# Redesigning a minibinder against a LAGLIDADG homing endonuclease

The target is a homing endonuclease LAGLIDADG domain-containing protein from the Microgenomates group.

Target sequence: MNESNTRNTGGTDVYKIALELIGRDFLSDSYVISRSKYDISYIKRPSLKHILTILKPILYNKKMKEGVVISSENIIRQKELIYIIFGNTKRRAYQIEKEMTRLLEN

Starting binder: PNLRKPKKGSRVTAVSFVEGDEIRVYMASLDKKTGEVYFLPIDLDALEGVDNPQAFLQKIVNQ

Predicted structure:
Amino acid sequence: MNESNTRNTGGTDVYKIALELIGRDFLSDSYVISRSKYDISYIKRPSLKHILTILKPILYNKKMKEGVVISSENIIRQKELIYIIFGNTKRRAYQIEKEMTRLLEN
Amino acid sequence: PNLRKPKKGSRVTAVSFVEGDEIRVYMASLDKKTGEVYFLPIDLDALEGVDNPQAFLQKIVNQ
Repeated sequence: MNESNTRNTGGTDVYKIALELIGRDFLSDSYVISRSKYDISYIKRPSLKHILTILKPILYNKKMKEGVVISSENIIRQKELIYIIFGNTKRRAYQIEKEMTRLLEN
Repeated sequence: PNLRKPKKGSRVTAVSFVEGDEIRVYMASLDKKTGEVYFLPIDLDALEGVDNPQAFLQKIVNQ
């Protein structure tokens, strides 16, 4: 079951881009979480490279077909992240999101 | 993915995933009129020390 919890159209653009990047064939069995205004103001000097390095363990992995795709352009300047999570189950998708927040808050 | 450079003047975003134990970053844009998505790979190390990656990517697209 695919679901979106976005409150703006920015998440829609990232979702479409992610689908084209990773392919559409596996979405029939994936649970999707989409967030467009995740606040990261608690990170004093966020850089894209640093954030991606921290999140590497849960970034989308084409072999695992699970993980987070980050869109970080204006979002880092605004101290917000746009992200899409693909999980093989609903439980996995939310576990990945929880791990993402844990990694970012460390 | 279709590796075609985003069109000059396009609004771009960085998207990322892991492939082969390495982080891959793409500069991407969506043409809302046609639904086409454009991708250009970006070296993660090229983002080292970049305080505003969006402005950096936008300069690349607009050149």

Every structure and binding outcome here comes from computational prediction, not measurement.

## 1. Asp51 to Glu

Binder loop residue Asp51 forms a salt bridge with target Arg45. Predicted binding places the Glu replacement level with the template, meaning the best design so far, here the starting binder. Glu51 loses the bridge and only grazes target Ile76, so that charge pair seems dispensable. Asp51 stays.

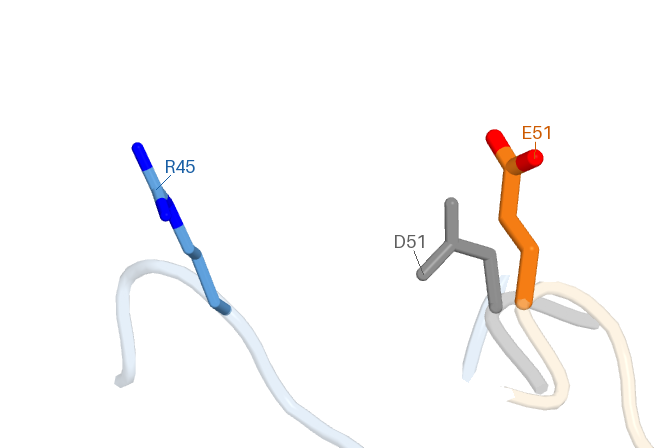
Asp51 to Glu near target Arg45, with the old side chain gray, the new one orange and target residues blue. Dashes in these pictures mark polar contacts in a single prediction; the text counts only contacts that most of the models share.

## 2. Asp45 to Glu

In the same binder loop, Asp45 pairs with target Lys49. Think of Glu as a neutral replacement for predicted binding. The salt bridge survives, probably because a flexible lysine can reach either acid. The template is unchanged.

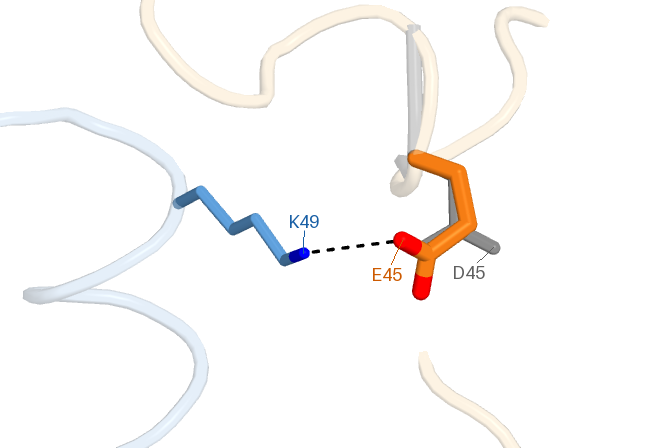
Asp45 to Glu beside target Lys49.

## 3. Ala14 to Gly

Ala14, on the binder's first strand, brushes target Leu48, Ile70, Ser71 and Ser72. With Gly installed, the binder is expected to prove equivalent. Gly14 makes a backbone hydrogen bond with target Ser72, and binder Ser16 gains one with target Ile70. Such pairing needs no side chain, which may explain the tolerance. Ala14 stays.

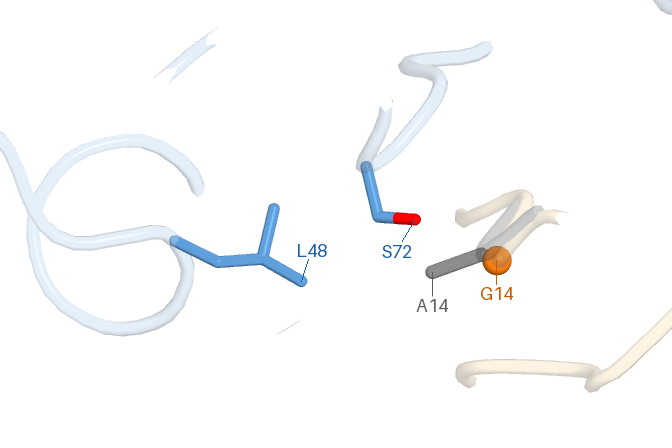
Ala14 to Gly with target Leu48 and Ser72.

## 4. Leu44 to Gln

Binder loop residue Leu44 rests against target Lys49. The Gln variant's modelled binding underperforms the template's. Gln44 only skims target Lys49 and Leu52, while binder Leu47 and Pro53 both lose target Leu48. Leucine, which is kept, probably holds this loop against the target's nonpolar surface better than an amide can.

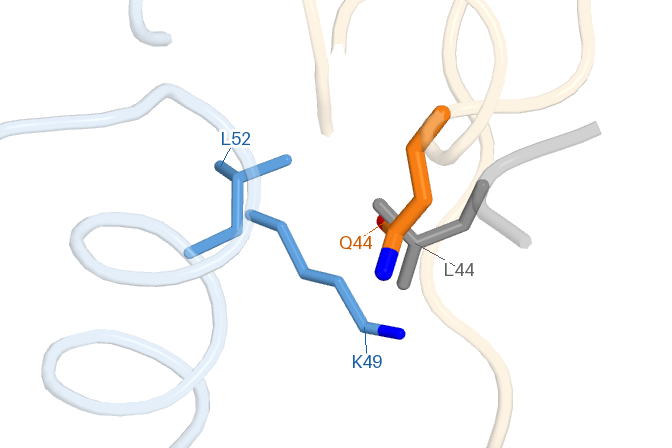
Leu44 to Gln with target Lys49 and Leu52.

## 5. Pro53 to Leu

Pro53, in the binder's helix, contacts target Leu48. The Leu variant is predicted to be a stronger binder and becomes the template. Leu53 keeps that contact and adds target Ser72 and Glu73. Elsewhere, binder Ser16 gains a backbone bond to target Ile70, and binder Val18 and Glu19 meet target Asn61 and Lys62, though a few other contacts lapse. Either the added reach or release from proline's backbone constraint could be responsible.

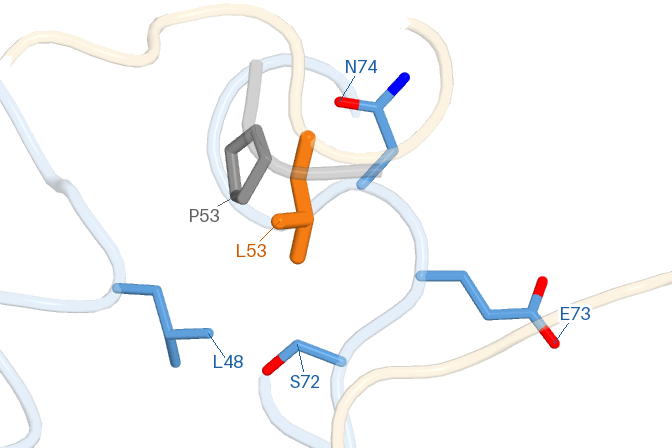
Pro53 to Leu among target Leu48, Ser72, Glu73 and Asn74.

## 6. Ala14 to Trp

In the new template, binder Ala14 pairs its backbone with that of target Ser72. With Trp, computed binding comes out weaker, so Ala14 stays. Trp14 lies against target Leu48, Ile70, Ser71 and Ser72, but the hydrogen bonding rearranges, and binder Val15 and Tyr26 lose target Leu21. Since glycine is tolerated, the likely problem is bulk disturbing the strand's fit.

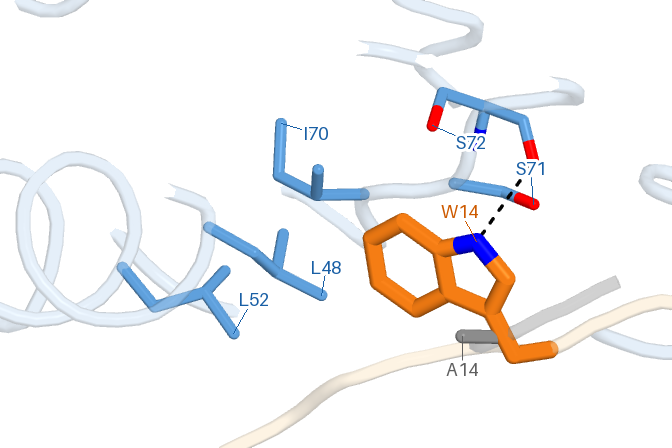
Ala14 to Trp among target Leu48, Leu52, Ile70, Ser71 and Ser72.

## 7. Pro1 to Asn

The binder's N-terminal Pro1 makes only glancing contact with target Glu20. Prediction places the Asn variant level with the template. Asn1 finds no lasting partner, suggesting that this terminus contributes little. Pro1 remains.

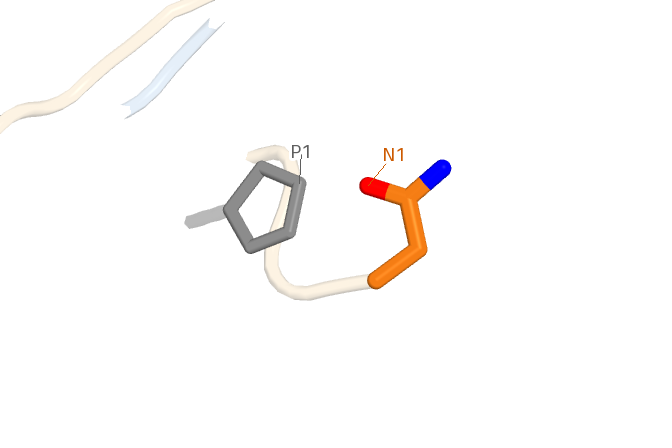
Pro1 to Asn, with the old binder overlaid on the new pose and no target residue near enough to draw.

## 8. Glu19 to Gln

Glu19, on the binder's first strand, lies against target Lys62 and forms a salt bridge with it. Think of Gln as neutral for modelled binding. Uncharged Gln19 hardly reaches the lysine, so this bridge also appears optional. The template keeps Glu19.

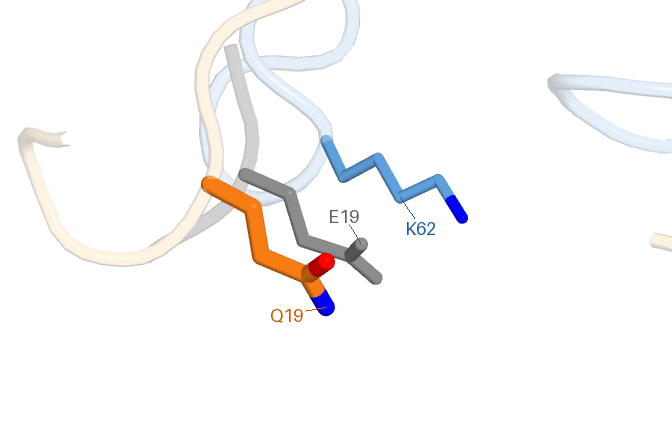
Glu19 to Gln beside target Lys62.

## 9. Leu47 to Gln

Binder loop residue Leu47 sits against Leu48 on a target helix. With Gln installed, the binder is predicted to prove far inferior. Gln47 has no stable target contact, binder Glu48 loses its packing against target Lys49, and binder Leu53 loses target Ser72. The leucine pair probably forms a hydrophobic anchor for this region. Leu47 stays.

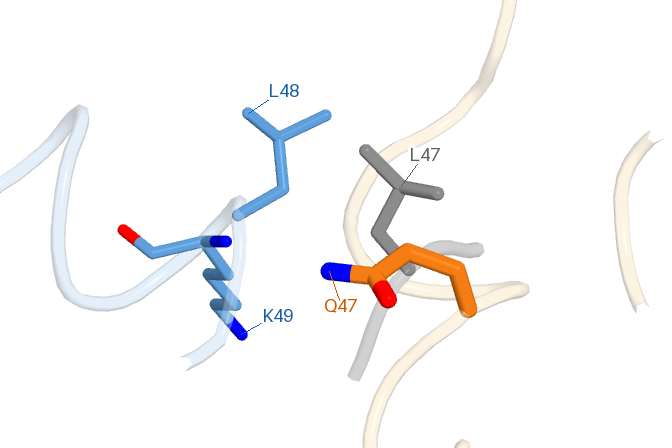
Leu47 to Gln with target Leu48 and Lys49.

## 10. Ser29 to Leu

Ser29, on the binder's second strand, just grazes target Ile17. The Leu variant's predicted binding falls far short of the template's. Leu29 makes no consistent target contact, and binder Val18 and Glu19 lose contacts with target Asn61 and Lys62, including a backbone bond. The local contacts do not explain so large a drop; perhaps the added bulk distorts the binder's own sheet. Ser29 remains.

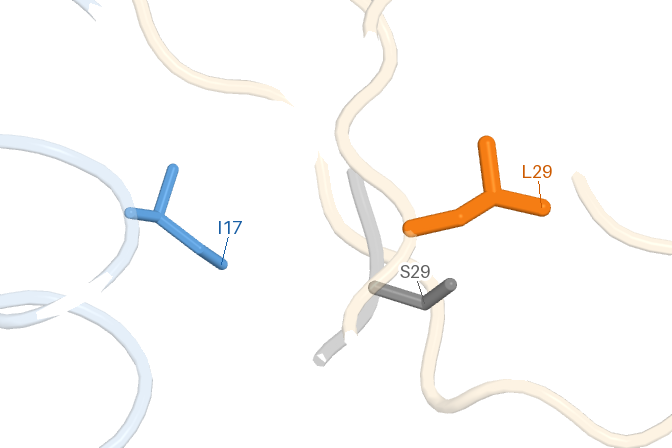
Ser29 to Leu near target Ile17.

## 11. Glu48 to Asp

Binder loop residue Glu48 leans on target Lys49 and pairs with its charge. The Asp variant is no different from the template in computed binding. The shorter acid keeps the contact without the salt bridge, which apparently matters little. Glu48 stays.

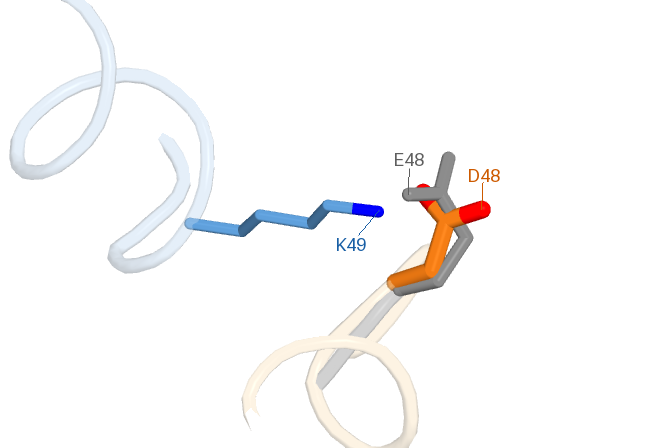
Glu48 to Asp beside target Lys49.

## 12. Asn52 to Trp

Asn52, just before the binder's helix, hydrogen-bonds to target Asn74. With Trp, predicted binding comes out far weaker. Trp52 loses that bond and merely brushes target Ser72 and Glu73, while the backbone bond between binder Ser16 and target Ile70 disappears. A large ring probably fits this polar spot poorly. Asn52 is retained.

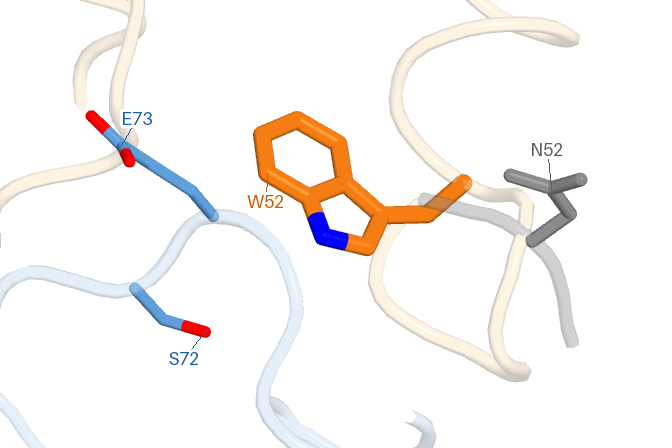
Asn52 to Trp near target Ser72 and Glu73, with the old binder overlaid on the new pose.

## 13. Leu53 to Ser

Binder Leu53 touches target Leu48, Ser72 and Glu73. Modelled binding places Ser level with the template, so Leu53 stays. Of those partners, Ser53 keeps only Leu48, the one proline touches. This suggests the earlier gain owes more to removing proline than to leucine's extra contacts.

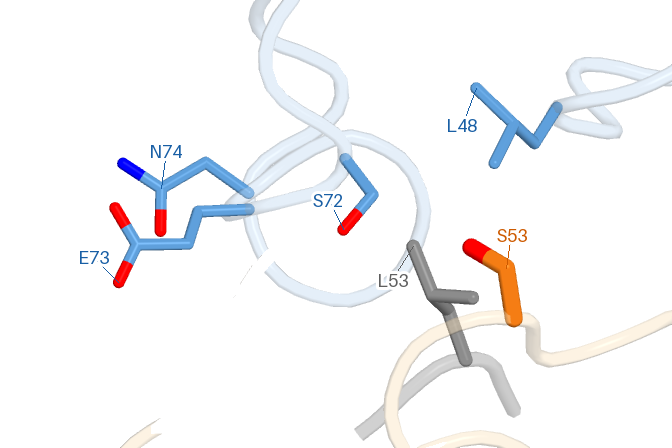
Leu53 to Ser among target Leu48, Ser72, Glu73 and Asn74.

## 14. Ser16 to Ala

Ser16, on the binder's first strand, contacts target Leu52 and shares a backbone bond with target Ile70. Think of Ala as a predicted upgrade to binding, which joins the template. Ala16 makes the same contacts, so these alone do not explain the gain. Plausibly, it avoids the cost of burying a hydroxyl against leucine.

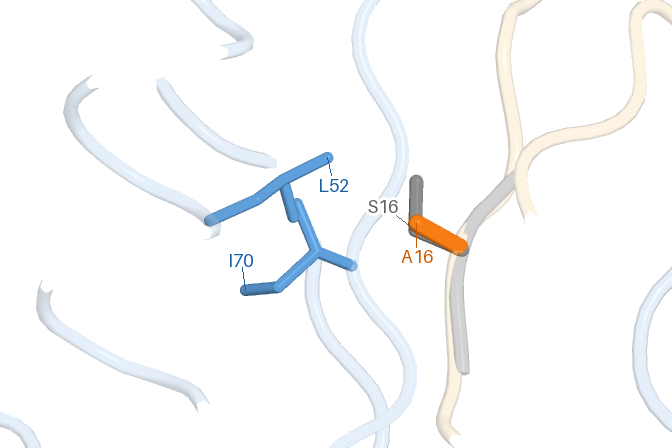
Ser16 to Ala with target Leu52 and Ile70.

## 15. Phe17 to Ile

Next along the binder strand, Phe17 meets target Leu21, Ile22, Tyr60 and Lys62. With Ile installed, the binder is expected to prove superior, and this variant becomes the template. The new side chain keeps all but Ile22. Binder Val15 gains target Ile17 and Ser71, and binder Pro1 gains target Leu21, although binder Leu30 loses target Ile17. A smaller, beta-branched residue favors strand geometry and may seat the strand more snugly.

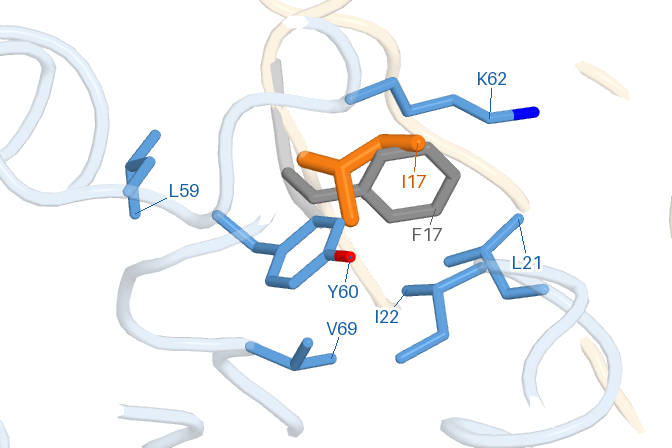
Phe17 to Ile among target Leu21, Ile22, Leu59, Tyr60, Lys62 and Val69.

## 16. Arg11 to Asn

Binder loop residue Arg11 forms a salt bridge with target Glu73. The Asn variant's computed binding parallels the template's. Asn11 only skims target Thr9, and the bridge from binder Glu19 to target Lys62 also goes. These charge pairs may add little because water competes for them. Arg11 stays.

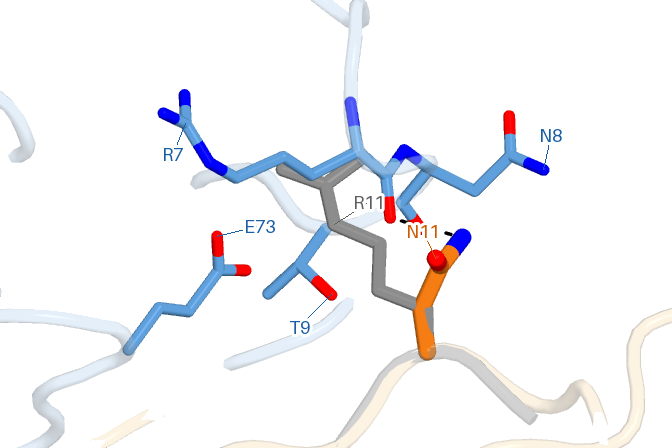
Arg11 to Asn with target Arg7, Asn8, Thr9 and Glu73.

## The final design and what the target wants

The best design carries Pro53 to Leu, Ser16 to Ala and Phe17 to Ile. It is predicted to bind far better than the starting binder, with a confidently modelled interface.

Final binder: PNLRKPKKGSRVTAVAIVEGDEIRVYMASLDKKTGEVYFLPIDLDALEGVDNLQAFLQKIVNQ

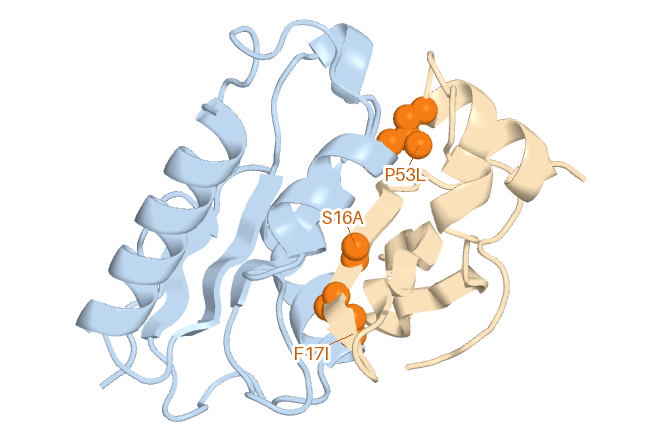
The final complex, with the target pale blue, the binder pale orange and the side chains that differ from the start as orange spheres.

The predictions favor a binder strand whose backbone pairs, through positions 14, 16 and 18, with target Ser72, Ile70, Tyr60 and Lys62. They prefer a small residue at binder position 14, Ala over Ser at 16, and Ile over Phe at 17. Binder Ile23, Tyr26, Val37 and Phe39 also cover the target's helices, though no variant tests them.

Elsewhere on the binder, the predictions favor leucines at 44 and 47 against target Lys49 and Leu48, Asn at 52 for target Asn74, and Leu or Ser over Pro at 53. The salt bridges tested appear forgiving. What the predictions discourage is a polar replacement for either loop leucine, or bulk at binder positions 14, 29 and 52.